The target was a bacterial nucleotidyltransferase domain-containing protein: MRPYIEAYRRRIRGARVSRRQRAELARELALGCAQKLADEFGATRVYLCGSLAEGRFRLTSDIDLAVEGLAPEKFFKASAAIARFARDFDVDLIPFETYKYQAEILEKGQILYECNREQSVAPAQCCPKKRAGEVE

The starting nanobody, numbered sequentially like the target, was: QVQLVESGGGLVQPGGSLRLSCAASGFTSGLGFNYWVRQAPGKGPEWLSHMFSYFGYEKYTDSVKGRFTISRDNAKNTLYLQMNSLKPDDTAVYYCVARRLTYGLESYWGQGTQVTVSS

Modelled complex:
């Protein structure tokens, strides 16, 4: 039974959301999810992959996130927390360390979050990928 | 061209309040992920707070939790930091930072505003 898929599609059409606006929101949500995974679950690196990373996002597309540093026993809880945060977007979490197709993520994905202690802009437990204005 | 301009800093007595503003221009979308960071003399940068207003997400470092409040006025494309119960240890240059994802992760920093808490 796929009643939730039809309800989801009707909601998108009813809100009159353009594909571009939907993709922009999806990108902002992906950043929020990455930060939430780092803040609450100790993720050390998060990649955006799939159609959103490749510039072919559709109104019904999932947001695909590959996660490093997420303990296996936390995966279900993390997935549930992200699903609640995501509201109307479907987010698919991939445990990067055990994923068969890691090379595709490294080639086609985008890094959304990366811990680097020496370049701290993010919360104390981890560092951002990029820092501007090095003041030491 | 993206620009972030902080304002509202100044000299204030312990226990006082200040509201910092960060005006953003040159963005095509006001939905970015937004941060406040400070740097005190002789110390490294300290992340204070961030928010993602569309999804109702905000977070604070322990040292400012309960005293500082991050907020955003989307119509003015302006980020705020309300600072209450200020202490001498809050003396620093305060920066706003914006992040957005296009075809790569982009980070933008303002030039900073000085806050001095002294009797």

All structures and effects on binding were computed, and none was tested experimentally.

The first trial, Y35R/Y57L/K59R, was predicted to hold the target far more weakly than the starting design. In the binder's CDR2, Tyr57 had rested on target Lys36 and Phe85 and hydrogen-bonded to Asp39, which binder Lys59 also touched. Tyr35 in CDR1 had only grazed target Gln35. Leucine could not supply the tyrosine's hydrogen bond, but the variant yielded no reliable complex, and no single edit could be blamed.

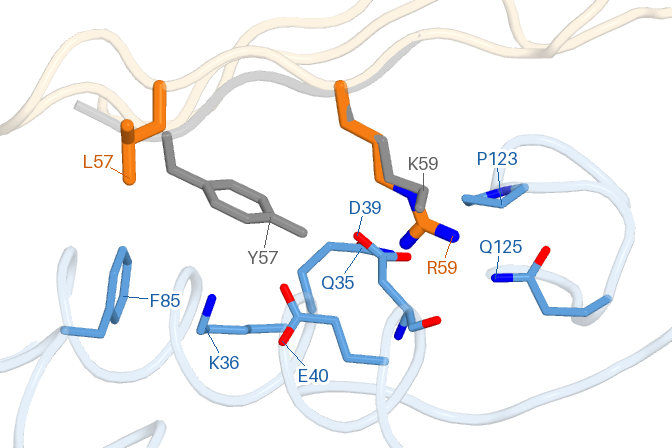
Y57L and K59R overlaid on the earlier pose near target Lys36, Asp39 and Phe85, with old side chains gray, new ones orange and target residues blue. Dashes in these pictures mark polar contacts in a single prediction; a bond that most other predictions lack is treated as absent in the text.

For F33L, the predicted outcome was a gain of affinity, and this variant became the incumbent. In CDR1, Phe33 had scarcely reached target Glu28 and Gly32, whereas leucine packed against Leu31 and Gln35 of the same helix. The binder shifted, bringing its Phe52 onto target Phe85 while giving up contacts from Tyr54 to target Arg87 and from Leu101 to target Leu31. The smaller side chain may have let the helix sit more snugly.

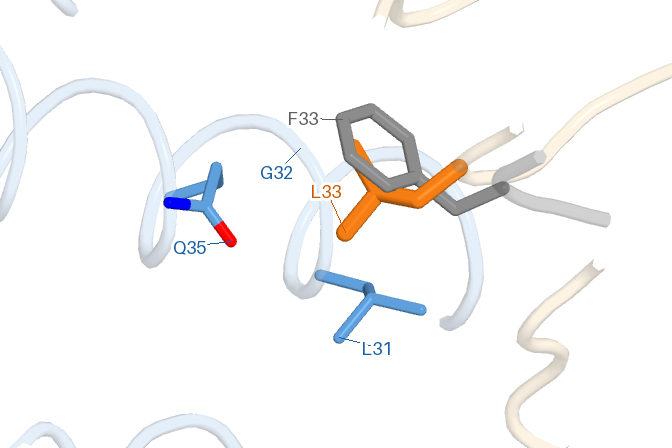
F33L beside target Leu31, Gly32 and Gln35.

T102S seemed to diminish modeled affinity and was dropped. Thr102 in CDR3 had made a backbone hydrogen bond to target Arg27, and serine bonded to Glu24 instead. Binder Arg99 gained contacts with target Leu31 and Leu112, but binder Leu105 left Leu31. Threonine's branched side chain may have steadied a more favorable loop shape.

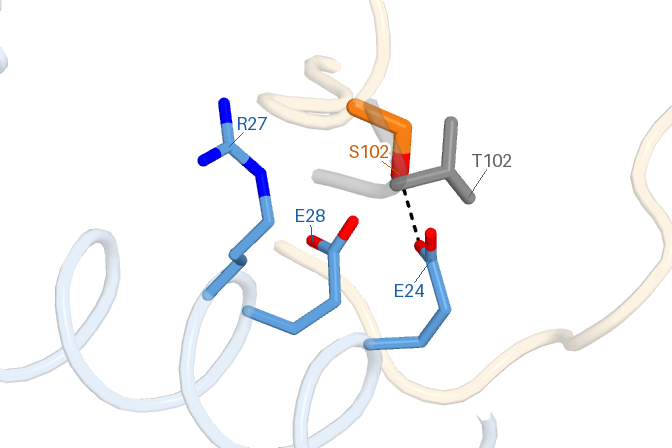
T102S near target Glu24, Arg27 and Glu28.

After R99L/R100Y/L101Q, the binder showed a loss in predicted affinity relative to the incumbent. In CDR3, residue 99 traded a hydrogen bond to target Gln119 for packing on Pro128, and residue 100 remained marginal. Residue 101 kept target Leu112 but exchanged Arg27 and Glu28 for Leu31 and Gln110. The pose shifted, and binder Thr102 lost its bond to Arg27. Removing two positive charges from a loop near Glu28 may have outweighed the new contacts, although the edits were not separated.

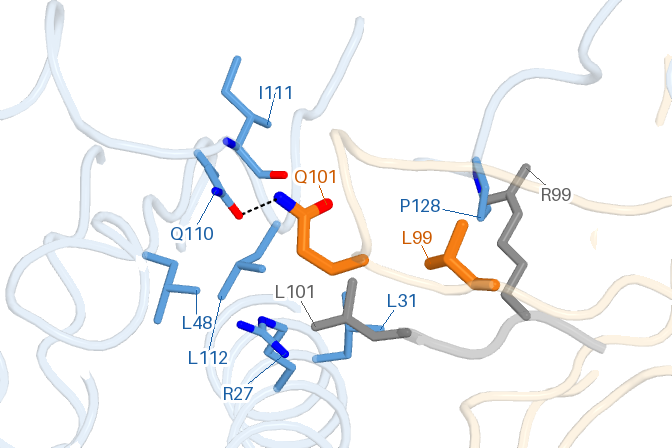
L101Q and R99L with target Leu31, Gln110, Leu112 and Pro128.

L33W amounted to a large downgrade in predicted binding. Binder Leu33 had fitted against target Leu31 and Gln35, but with tryptophan the binder could not be placed with confidence. Since leucine had also surpassed phenylalanine, the site probably had little room for an aromatic ring.

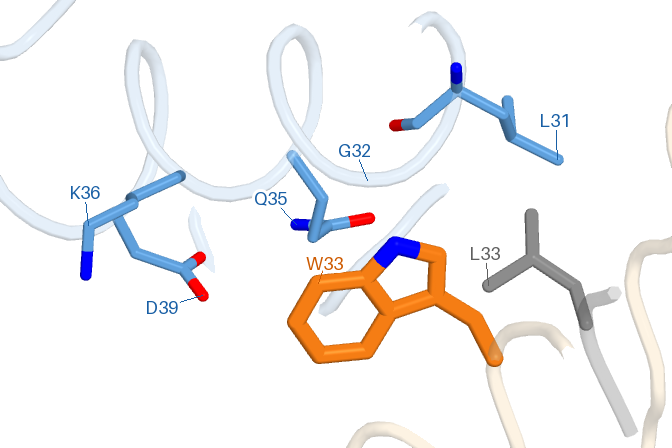
L33W with target Leu31, Gly32 and Gln35.

Judged against the incumbent, L31Y/F55N/L101A conferred improved binding in the model, and all three edits were carried forward. In CDR1, Tyr31 lay against target Leu25, where leucine had met Glu28. In CDR2, Asn55 gave up target Leu29 but stayed on Phe85 and added a hydrogen bond to its backbone. In CDR3, Ala101 touched target Leu31 in place of Arg27, Glu28 and Leu112. As the pose shifted, binder Tyr54 and Leu105 took over target Leu29 and Leu112, respectively, perhaps compensating for the smaller side chains. The gain belonged to the combination.

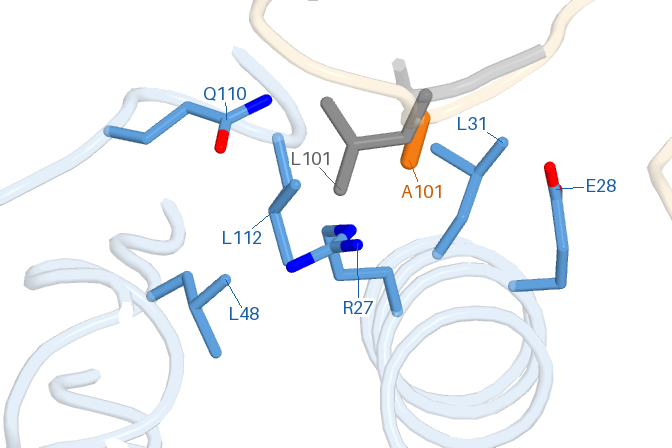
L101A among target Arg27, Glu28, Leu31 and Leu112.

With the reversion A101L, the target was expected to be held about equally tightly, so alanine stayed. Leucine exchanged target Leu31 for Arg27, Gln110 and Leu112, and binder Tyr103 gained a backbone hydrogen bond to Gln110. The extra contacts brought no evident benefit, and the tie suggested that the preceding gain owed more to L31Y, F55N or both.

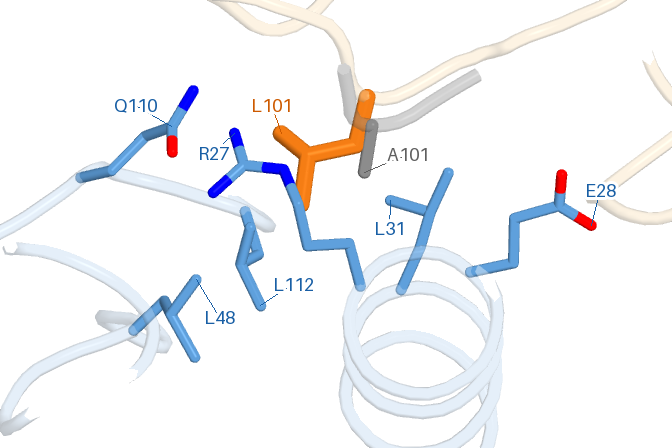
A101L near target Arg27, Leu31, Gln110 and Leu112.

For Y35R alone, the predicted outcome was a severe loss of affinity. Binder Tyr35 by then hydrogen-bonded to target Gln35, whereas the arginine variant had no dependable pose. A flexible, charged side chain was apparently a poor substitute for the neutral ring, and this edit might have sufficed to spoil the first trial.

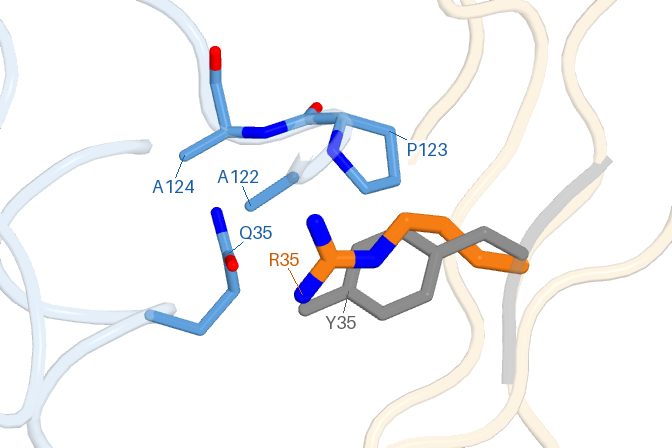
Y35R overlaid on the earlier pose near target Gln35, Ala122 and Pro123.

Y35W/T102D/Y103W seemed to leave computed affinity roughly intact, and the incumbent was retained. Binder Trp35 packed on target Gln35 in place of the hydrogen bond. In CDR3, the formerly marginal residue 102 now set a negative charge near target Glu28, and residue 103 lost its faint contact with Arg27. In the shifted pose, binder Arg99 reached target Leu31, while CDR2 lost contacts with target Gly32, Lys36 and Asp39. A large aromatic at binder position 35 appeared tolerable, though opposing effects may have canceled.

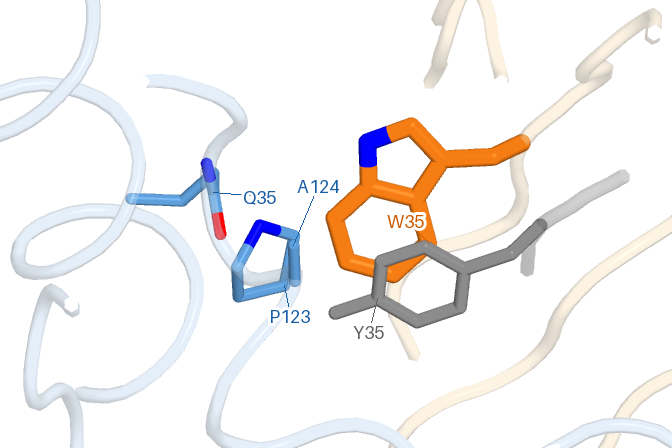
Y35W beside target Gln35, Pro123 and Ala124.

After G32T, the binder showed a gain in predicted affinity over the incumbent and replaced it. This CDR1 glycine had brushed target Glu28, and threonine made no lasting contact at all. The change appeared instead at binder Tyr54, which left target Leu25 to pack on Ala86 and bond to the backbone of Asp88. Threonine restricts the backbone more than glycine does, so it may have acted indirectly by positioning the neighboring loop.

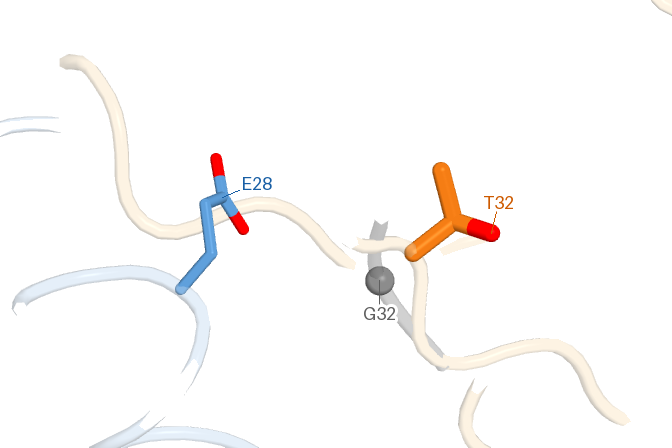
G32T with target Glu28.

Y35H was a major downgrade to modeled binding. Tyrosine had both packed against target Gln35 and hydrogen-bonded to it, while histidine hardly reached it. Binder Tyr54 also fell back from target Ala86 and Asp88 to Leu25. The histidine ring was probably too small or too polar for this position.

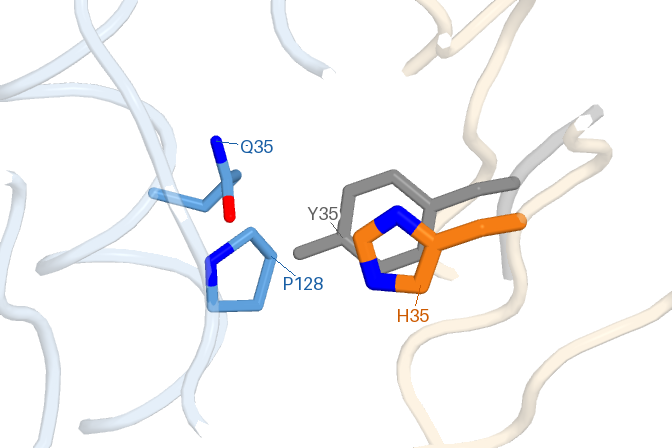
Y35H near target Gln35 and Pro128.

Judged against the incumbent, S107R conferred greatly diminished predicted binding. The CDR3 serine had skimmed target Pro128, Lys129 and Arg131, and arginine touched Gln119 and Val121 just as lightly. The pose moved, however, and binder Tyr54 again abandoned target Ala86 and Asp88 for Leu25. Added bulk or repulsion from the target's basic stretch could have displaced the binder.

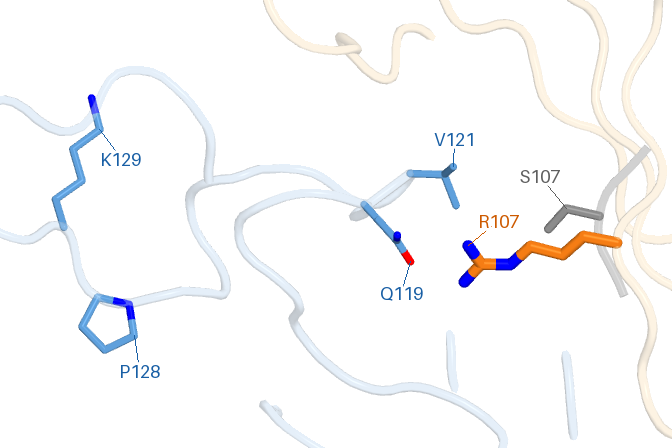
S107R with target Gln119, Val121, Pro128 and Lys129.

Had Y35D/K59R/G104P been adopted, the target would by prediction have been held far more weakly. Binder Tyr35 had engaged target Gln35, Lys59 had lain against target Asp39, and Gly104 in CDR3 had grazed target Arg27. No credible complex emerged for the variant. Earlier trials made loss of the tyrosine a plausible cause, but the other edits could not be excluded.

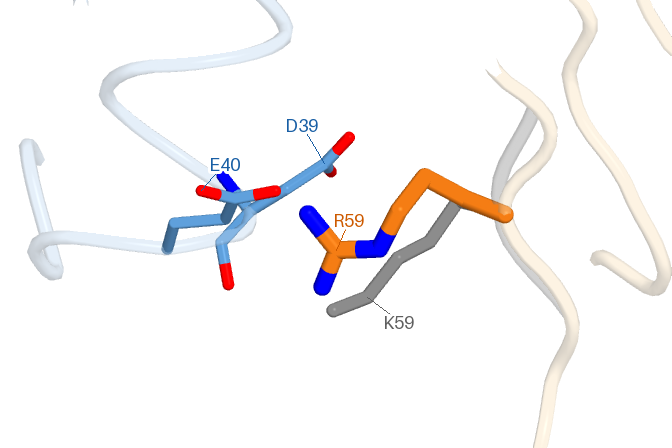
K59R overlaid on the earlier pose beside target Asp39 and Glu40.

For Y57T, the predicted outcome was a steep loss of affinity. Binder Tyr57 had packed on target Lys36 and Phe85 while hydrogen-bonding to Asp39 and Glu40. The variant could not be reliably positioned. Threonine retained a hydroxyl but presumably lacked the reach and broad surface to serve both roles.

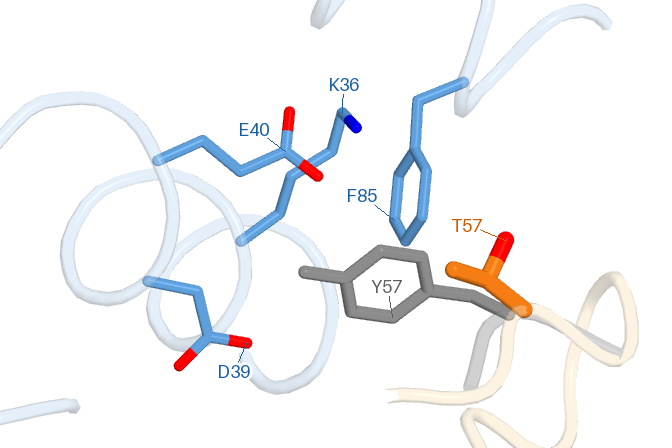
Y57T overlaid on the earlier pose among target Lys36, Asp39, Glu40 and Phe85.

L33I/R99E/A101L seemed to diminish computed affinity sharply. Binder Leu33 had contacted target Leu31 and Gln35, Arg99 had met target Pro128, and Ala101 had engaged target Arg27 and Leu31. The new pose was too uncertain to explain the loss. Because A101L had been neutral in an earlier background, suspicion fell on isoleucine's different branching or the charge reversal at position 99.

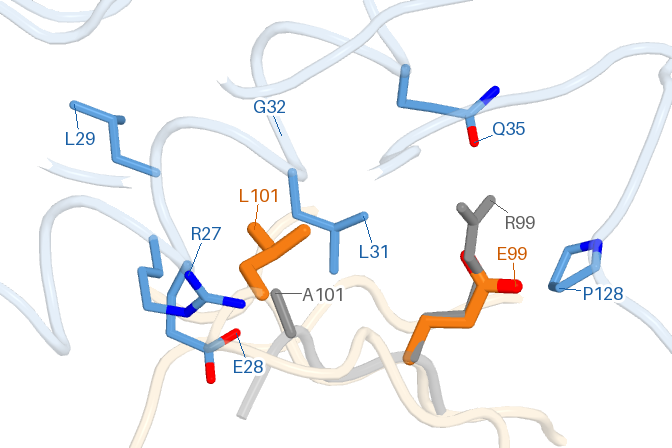
A101L and R99E overlaid on the earlier pose near target Arg27, Glu28, Leu31 and Pro128.

The best design carried L31Y/G32T/F33L/F55N/L101A, had a confidently modeled interface, and was predicted to bind far better than the start: QVQLVESGGGLVQPGGSLRLSCAASGFTSGYTLNYWVRQAPGKGPEWLSHMFSYNGYEKYTDSVKGRFTISRDNAKNTLYLQMNSLKPDDTAVYYCVARRATYGLESYWGQGTQVTVSS

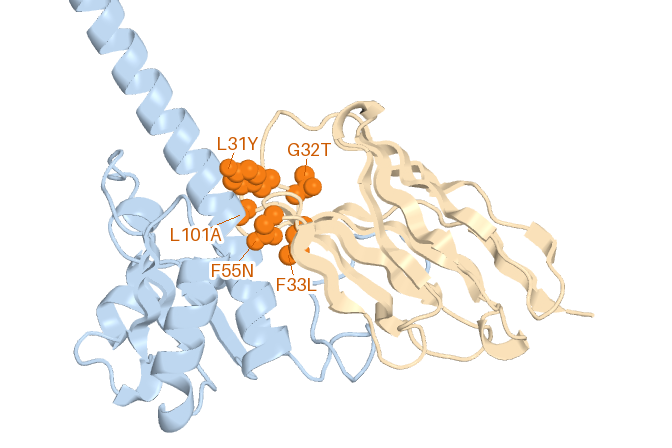
The final complex, with the target pale blue, the binder pale orange and the side chains changed from the start as orange spheres.

Overall, the predictions favored a binder that covered the target's helical face from Leu25 to Glu40 and the adjoining patch from Phe85 to Asp88. In CDR1, they preferred leucine to aromatics at position 33 and a large aromatic at 35, both meeting target Gln35, together with Tyr31 on the helix and Thr32 as a likely indirect support. In CDR2, Tyr57 combined ring packing with hydrogen bonds to the target's acidic residues, His50 and Lys59 joined it at target Asp39, and Phe52, Tyr54 and Asn55 covered the adjoining patch. In CDR3, Arg100 formed a salt bridge with target Glu28, Leu105 supplied hydrophobic contact with target Leu31 and Leu112, and position 101 accepted alanine or leucine.

The predictions disfavored tryptophan at binder position 33, arginine or histidine at 35, threonine at 57, serine at 102 and arginine at 107. Both combinations that replaced binder Arg99 also fared worse, although that residue's own contribution was never isolated.